Researcher: The target is the small peptidoglycan-associated lipoprotein from Bacillus: MKPYLILVLVLFLLSSCSSEEKPMIQTDGVNLIFFTDDAHFEKEISYYDAILELRKTYPTLVNKMKVITPNDLDRLEEQLHVDEFPALLITNGNTIIFSVEGAAPKEEIINPVVQLLSSN

The starting nanobody, numbered sequentially along its chain, is: DVQLVESGGGLVHPGGSLRLSCAASGRTLFIKLMGWFRQAPGKDREFVAAIILIDGSTYYADSVQGRFTISRDNDKNSVYLQMNSLKPEDTAVYYCAADLNFDDDFTEDNFNYWGRGTQVTVSS

Modeller: All structures and binding effects here are computed estimates, untested by experiment.

Researcher: Would Leu100Ile be a step backward for this binder?

Modeller: Yes, predicted binding worsens. Leu100, in the binder's CDR3, packs against Val67 on a target strand, and with isoleucine no reliable pose emerges. Both are equally large and hydrophobic, so branching next to the backbone may be what fits poorly.

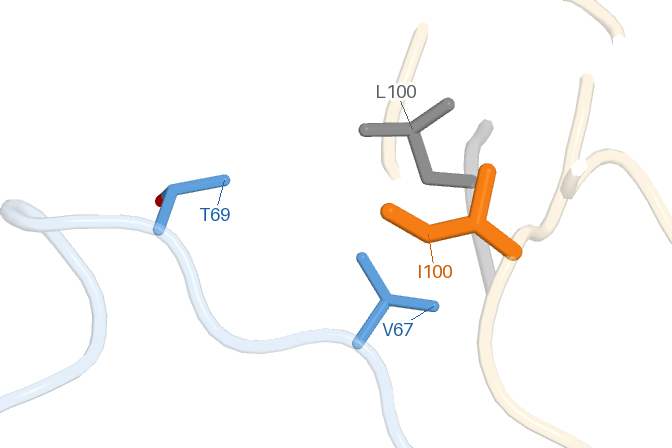
Leu100Ile near Val67 and Thr69, with the old side chain gray, the new one orange and target residues blue. Only one of the repeated predictions is pictured each time, with dashes for its possible hydrogen bonds; the discussion ignores those that don't recur across predictions.

Researcher: Would the Tyr113Thr variant be preferred over the parent?

Modeller: No, the parent is predicted to bind better. Tyr113 in CDR3 only grazes the target's Asp38, yet threonine leaves the pose uncertain. So faint a contact hardly explains the loss; the ring may help support the binder's own loops.

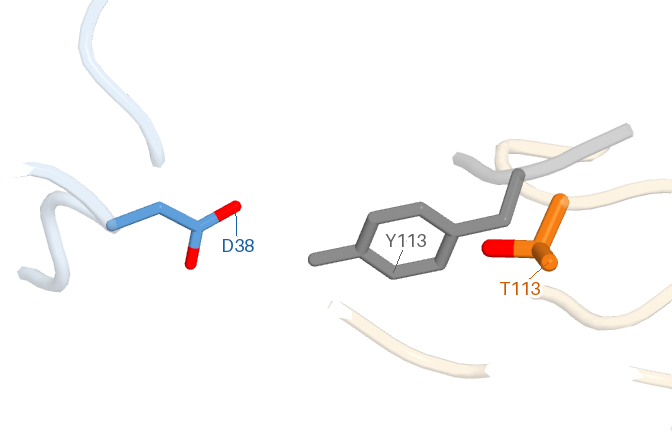
Tyr113Thr beside the target's Asp38.

Researcher: Is binding lower or higher after Leu29Thr, Phe30Arg, Lys32Tyr and Asn112Tyr?

Modeller: Far lower, by prediction, with no dependable pose. In the parent's CDR1, Leu29 rests on the target's Leu52, Phe30 sits among its Phe34, Tyr48, Ile51, Met65 and Val67, and Lys32 hydrogen-bonds to its Met65 backbone. Asn112 in CDR3 is peripheral. Putting a charge into that hydrophobic patch is probably costly, though no change is isolated.

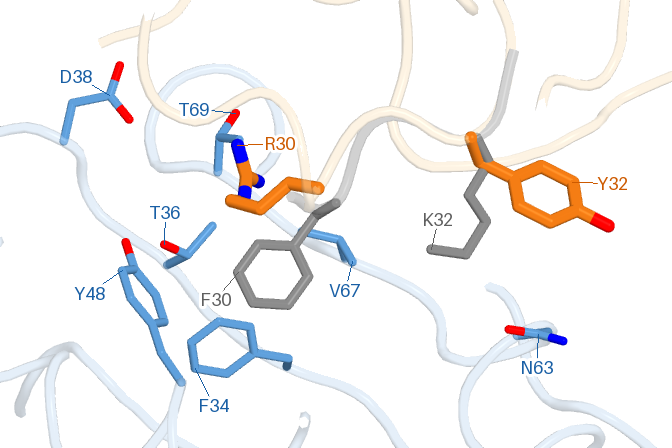
Phe30Arg and Lys32Tyr laid onto the parent's pose, near target Phe34, Tyr48, Asn63 and Val67.

Researcher: Does the Asp104Glu variant bind less or more avidly than the parent?

Modeller: About equally in the predictions, so the parent stays. Asp104 in CDR3 has no steady partner. Glutamate keeps the charge and reaches farther, but only brushes the target's Lys22.

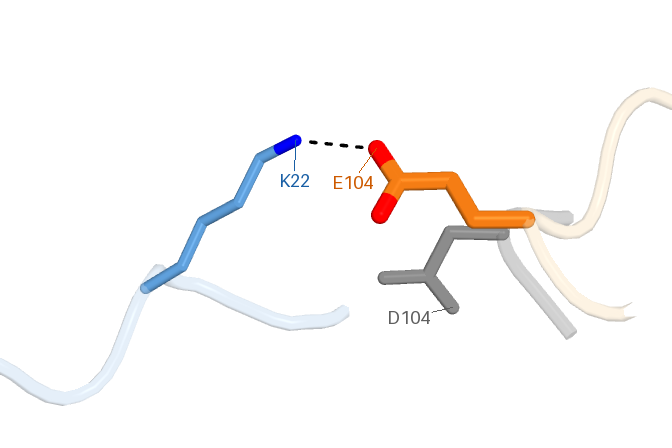
Asp104Glu near the target's Lys22.

Researcher: What's the binding verdict on Phe30Val with Lys32Asn?

Modeller: Unfavorable: much weaker predicted binding, and no settled pose. Valine is hydrophobic but may be too short for the patch Phe30 covers, while asparagine may not reach the target's Met65 backbone as lysine does. Either could be responsible.

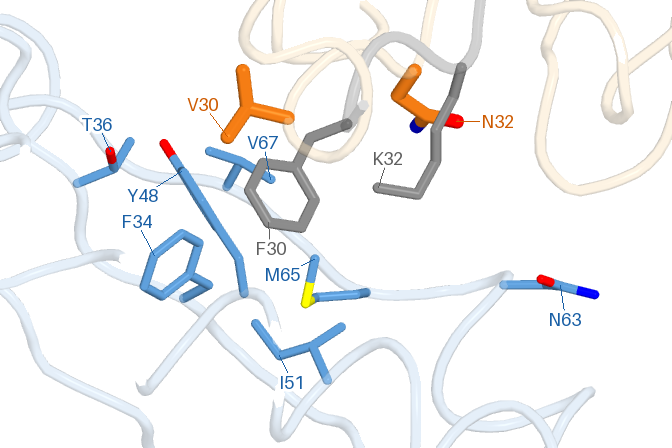
Phe30Val and Lys32Asn facing target Phe34, Tyr48, Met65 and Val67.

Researcher: Would Phe30Gln with Asn101Asp be a step backward?

Modeller: Yes, a large one in the predictions, which cannot place the binder reliably. Glutamine brings a polar amide to the hydrophobic patch. Asn101 in CDR3 packs on the target's Lys66 and Val67 and hydrogen-bonds to the Val67 backbone. Aspartate lacks asparagine's side-chain donor, which could compound the damage.

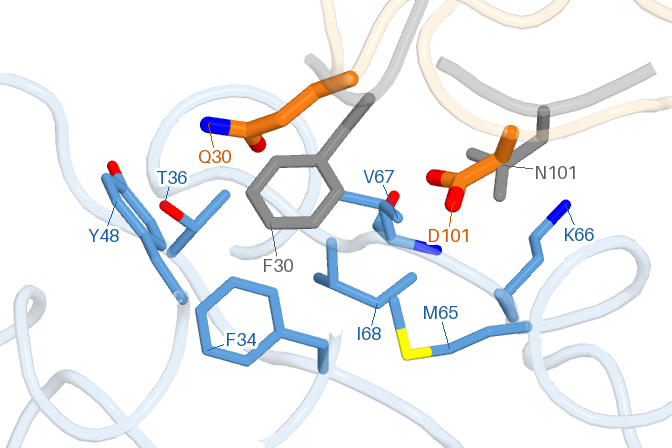
Phe30Gln and Asn101Asp laid onto the parent's pose, near target Phe34, Tyr48, Lys66 and Val67.

Researcher: Would a variant with Arg27Lys, Leu29Ile, Phe30Val and Asn101Ser be preferred?

Modeller: No, the parent is expected to bind better, and the variant's pose is unresolved. Arg27 in CDR1 forms salt bridges with the target's Asp38 and Glu44 and hydrogen bonds with its Thr36 and Tyr48. Lysine keeps the charge but has fewer donors. The other changes reshape or shorten contacting side chains, so blame cannot be assigned.

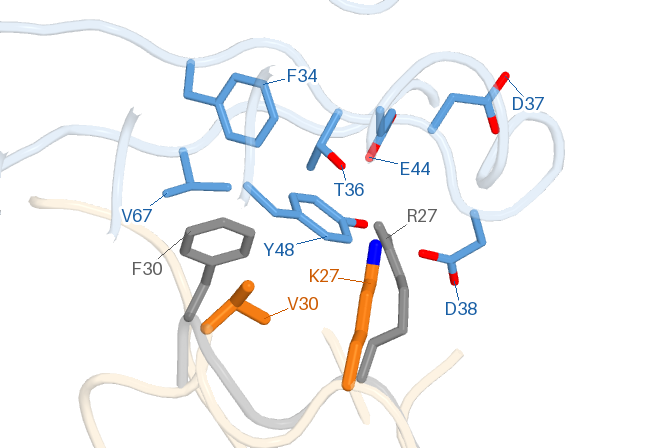
Arg27Lys and Phe30Val laid onto the parent's pose, near target Phe34, Asp38, Glu44 and Tyr48.

Researcher: Is binding lower or higher after Leu29Pro and Leu100Val?

Modeller: Predicted binding is much lower, without a trustworthy pose. Proline restricts the CDR1 backbone where leucine meets the target's helical Leu52. Valine at 100 branches next to the backbone, like the isoleucine that fares poorly there, so both changes are suspect.

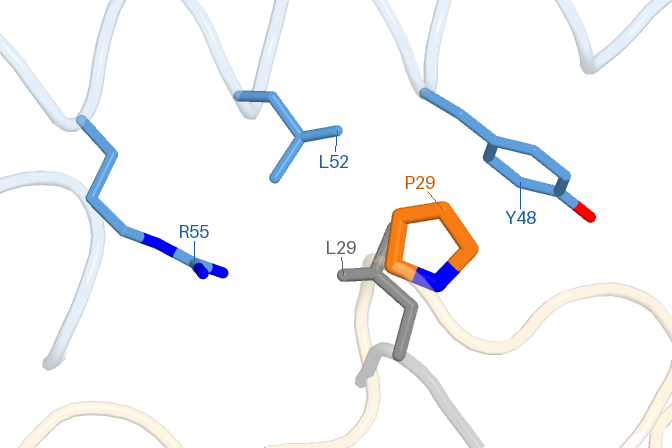
Leu29Pro beside target Tyr48, Leu52 and Arg55.

Researcher: Does Arg27His with Phe30Gln bind less or more avidly?

Modeller: Far less avidly, according to the models, which find no clear pose. Histidine is shorter than arginine and mostly neutral, a poor partner for the target's Asp38 and Glu44. But glutamine again faces the hydrophobic patch and might account for the loss alone.

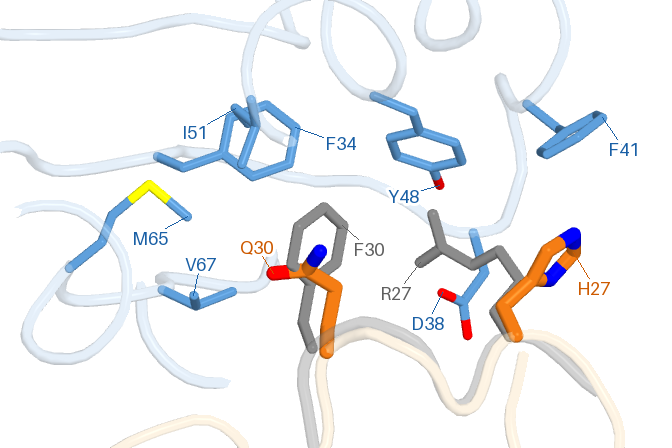
Phe30Gln and Arg27His laid onto the parent's pose, near target Phe34, Asp38, Phe41 and Tyr48.

Researcher: What's the verdict on Phe30Leu?

Modeller: Favorable: stronger predicted binding, and this becomes the parent. Leucine keeps the packing on the target's Phe34, Tyr48 and Val67, gives up Ile51 and Met65, and picks up Thr36. The patch evidently needs no aromatic ring, and a flexible aliphatic side chain may settle into it more comfortably.

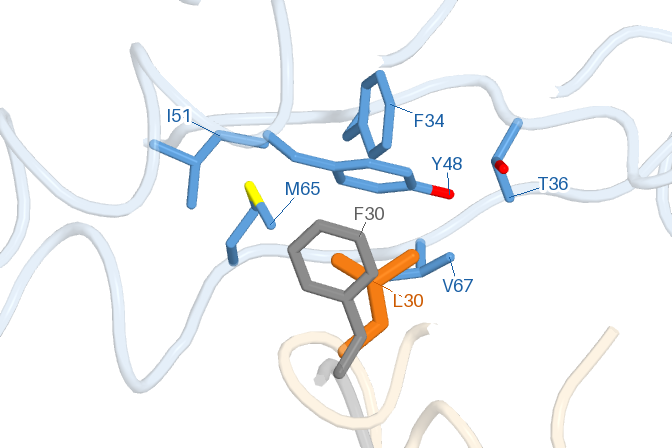
Phe30Leu among target Phe34, Thr36, Tyr48, Ile51, Met65 and Val67.

Researcher: Would Arg27Tyr, Ile54Leu, Ser57Trp and Asp103Tyr together be a step backward?

Modeller: Yes, predicted binding falls sharply and the pose becomes uncertain. Tyrosines cannot form the salt bridges of Arg27, or the one this parent's Asp103 in CDR3 makes with the target's Lys66. In CDR2, Ile54 packs on the target's Asn63, while Ser57 has no steady contact. Lost charge pairs and added bulk are both possible causes.

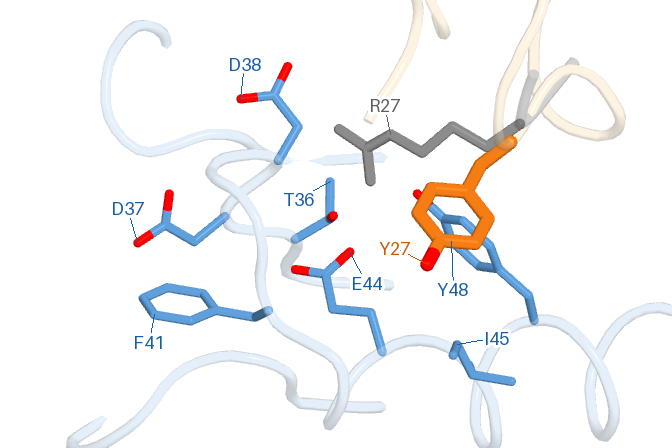
Arg27Tyr near target Asp38, Phe41, Glu44 and Tyr48.

Researcher: Would Leu29Phe, Leu30Val, Tyr59Asn and Phe102Trp be preferred over the parent?

Modeller: No, the parent is predicted to bind far better, and no convincing pose appears. Leu29 now lies against the target's helical Tyr48, Ile51 and Leu52, where phenylalanine adds bulk, while valine shortens the reach at 30. The binder's Tyr59 and Phe102 have no steady contacts. The combination says little about any one change.

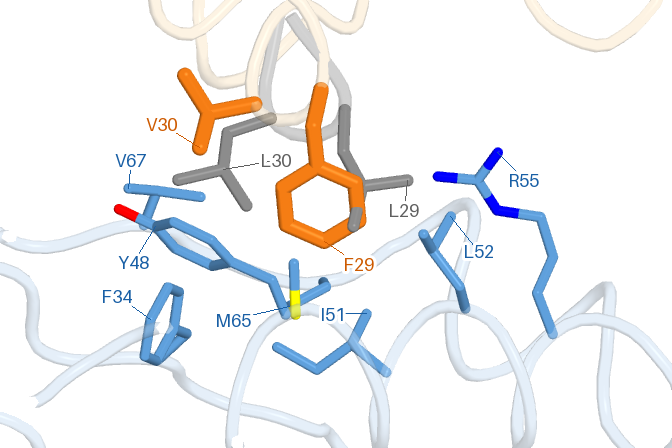
Leu29Phe and Leu30Val facing target Phe34, Tyr48, Ile51 and Leu52.

Researcher: Is binding lower or higher after Arg27Ser, Asn101Leu, Phe102Ile and Asn110Ser?

Modeller: Much lower in the models, with no reliable placement. Serine cannot reproduce Arg27's network, and leucine's side chain cannot hydrogen-bond, which may cost position 101 its hold on the target's Val67 backbone. In CDR3, Phe102 has no steady partner and Asn110 only skims the target's Arg75.

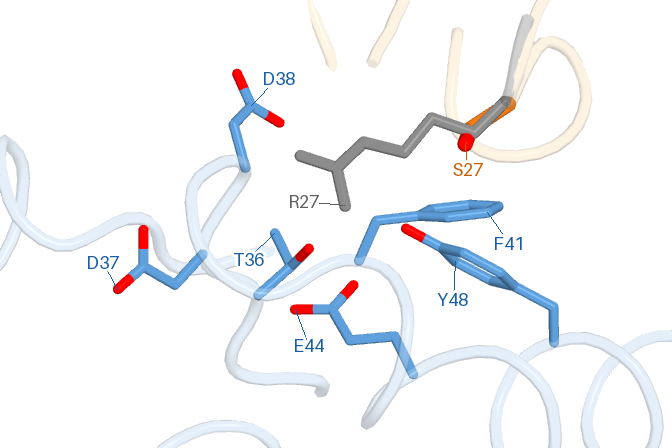
Arg27Ser laid onto the parent's pose, near target Thr36, Asp38, Glu44 and Tyr48.

Researcher: Does a variant with Leu30Ile, Ile52Arg, Leu100Ile and Asp103Asn bind less or more avidly?

Modeller: Far less avidly, by prediction, and its pose is undetermined. Both leucines that touch the target's Val67 become isoleucine, a change already unfavorable alone at 100. Asparagine removes the charge paired with the target's Lys66, and arginine adds one at a CDR2 position without steady contact.

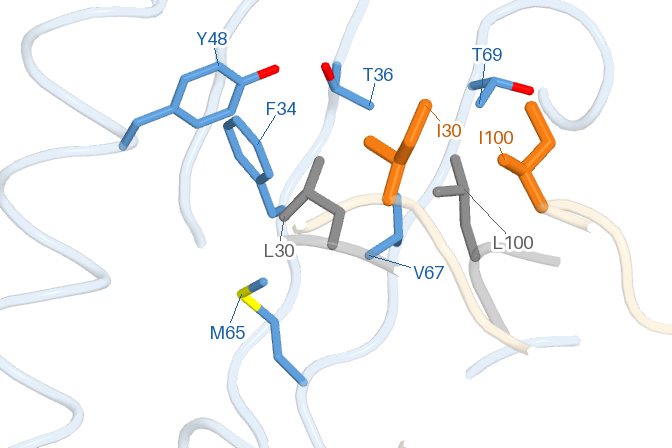
Leu30Ile and Leu100Ile around target Phe34, Tyr48 and Val67.

Researcher: What's the verdict on Leu30Tyr, Ile54Leu, Tyr59Leu and Asp104Asn?

Modeller: Unfavorable: far weaker predicted binding, with no credible pose. Tyrosine returns a ring to the hydrophobic patch and adds a hydroxyl that may be hard to bury. Ile54Leu could also disturb packing on the target's Asn63, while the binder's Tyr59 and Asp104 have no steady contacts to lose.

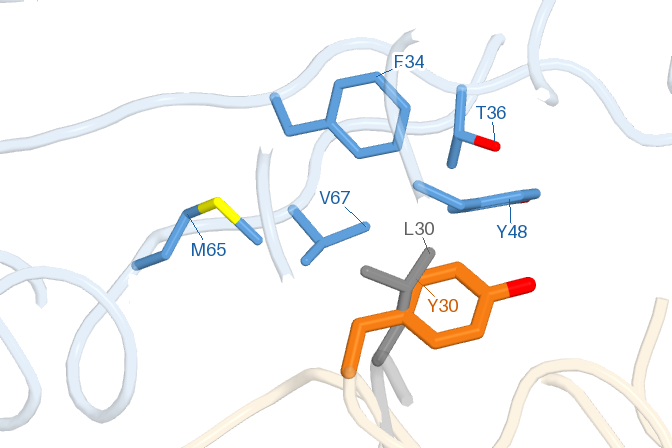
Leu30Tyr laid onto the parent's pose, near target Phe34, Tyr48, Met65 and Val67.

Researcher: Would Phe102Leu with Asp109Glu be a step backward?

Modeller: No, a predicted step forward, and both are carried into the parent. Neither CDR3 position has a steady contact beforehand. Leu102 now lightly touches the target's Asn63, and Glu109 makes a backbone hydrogen bond with its helical Arg75, though the binder's Leu30 loses Val67. CDR3 may sit better, but the effects cannot be separated.

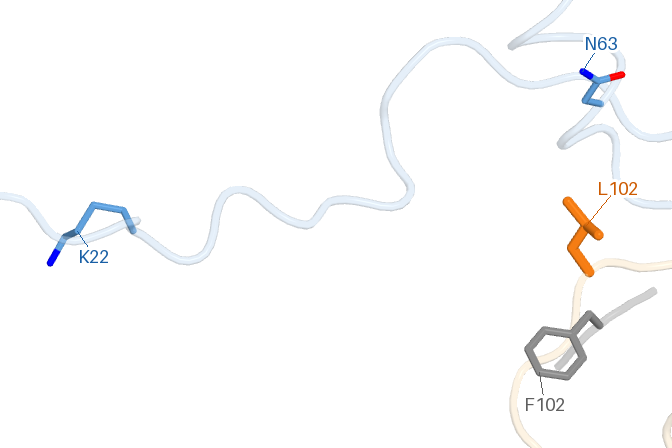
Phe102Leu near target Lys22 and Asn63.

Researcher: Would Arg27Val, Leu29Phe, Leu33Thr and Ile54Ser be preferred over that parent?

Modeller: Yes, this variant is predicted to bind better and becomes the parent. The pose shifts. Val27 gives up arginine's salt bridges and hydrogen bonds and simply packs on the target's Tyr48. Phe29 adds the target's Ile51 to the Tyr48 and Leu52 that leucine touches, while Leu30 leaves Thr36 and Tyr48. Position 33 still has no steady contact, and 54 still only grazes the target's Asn63. Hydrophobic packing on the helix plausibly outweighs charge pairs that must compete with water.

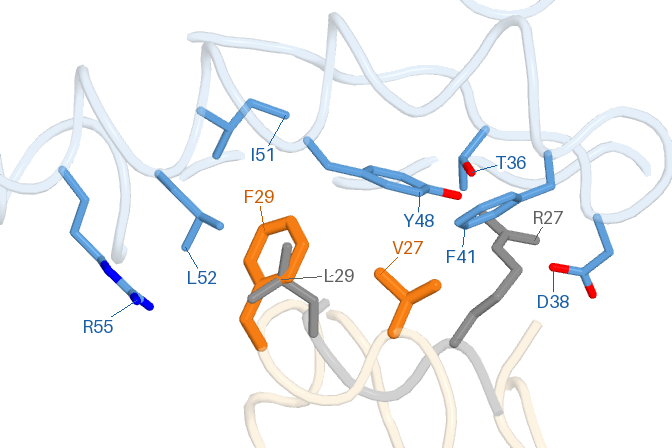
Arg27Val and Leu29Phe near target Asp38, Tyr48, Ile51 and Leu52.

Researcher: Is binding lower or higher after Val27Arg, Phe29Leu, Asp103Asn and Asp104Glu?

Modeller: Lower, by prediction, so the parent stays. The pose shifts again and Arg27 recovers its network. Leu29 loses the target's Ile51 but gains a backbone hydrogen bond with its Arg55, Leu30 regains Tyr48, and the binder's Asn112 loses a hydrogen bond to the target's Asp72. Positions 103 and 104 have no steady contacts before or after. This suggests Val27 and Phe29 help as a pair, though neither is isolated.

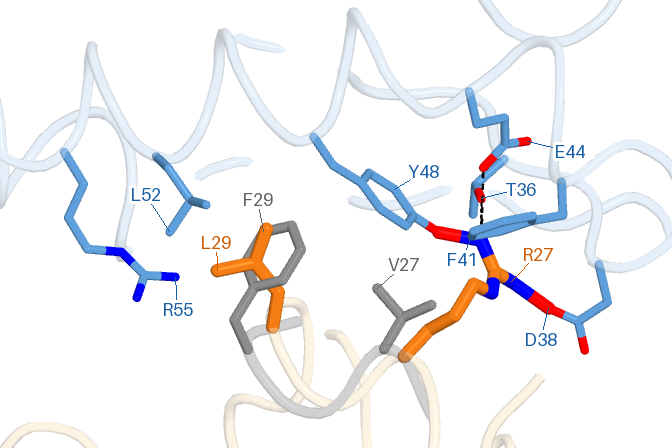
Val27Arg and Phe29Leu near target Asp38, Glu44, Tyr48, Leu52 and Arg55.

Researcher: Which design is best overall?

Modeller: The one carrying Arg27Val, Leu29Phe, Phe30Leu, Leu33Thr, Ile54Ser, Phe102Leu and Asp109Glu. It is predicted to bind far better than the start, with moderate confidence in its interface: DVQLVESGGGLVHPGGSLRLSCAASGVTFLIKTMGWFRQAPGKDREFVAAIILSDGSTYYADSVQGRFTISRDNDKNSVYLQMNSLKPEDTAVYYCAADLNLDDDFTEENFNYWGRGTQVTVSS

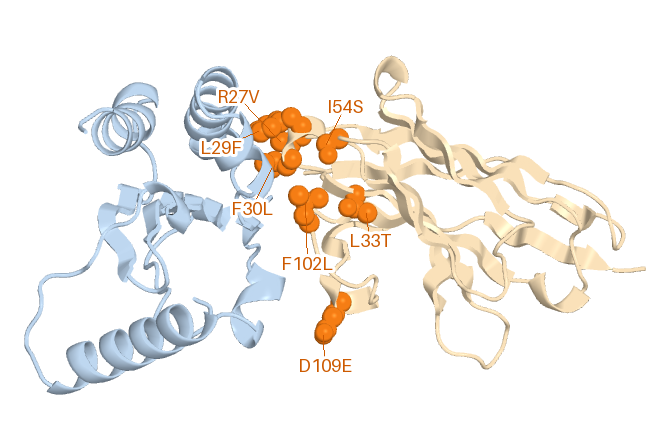
The final complex, target pale blue and binder pale orange, with side chains that differ from the start as orange spheres.

Researcher: What does this target want from a binder?

Modeller: The predictions favor a hydrophobic CDR1, with Val27 and Phe29 on the target helix bearing Tyr48, Ile51 and Leu52, and Leu30 on its Phe34. In CDR3, they favor Leu100 packing on the target's Val67 and Asn101 hydrogen-bonding to that residue's backbone. Polar contacts complete the site: the binder's Glu109 with Arg75, Asn112 with Asp72, and Tyr113 and the Asp1 backbone with Asp38.

They disfavor isoleucine at 100 and threonine at 113, each tested alone. Polar, charged or beta-branched residues at 30 and replacements for Asn101 also fare poorly, though only in combinations. Salt bridges from position 27 appear dispensable when the binder packs well against the helix.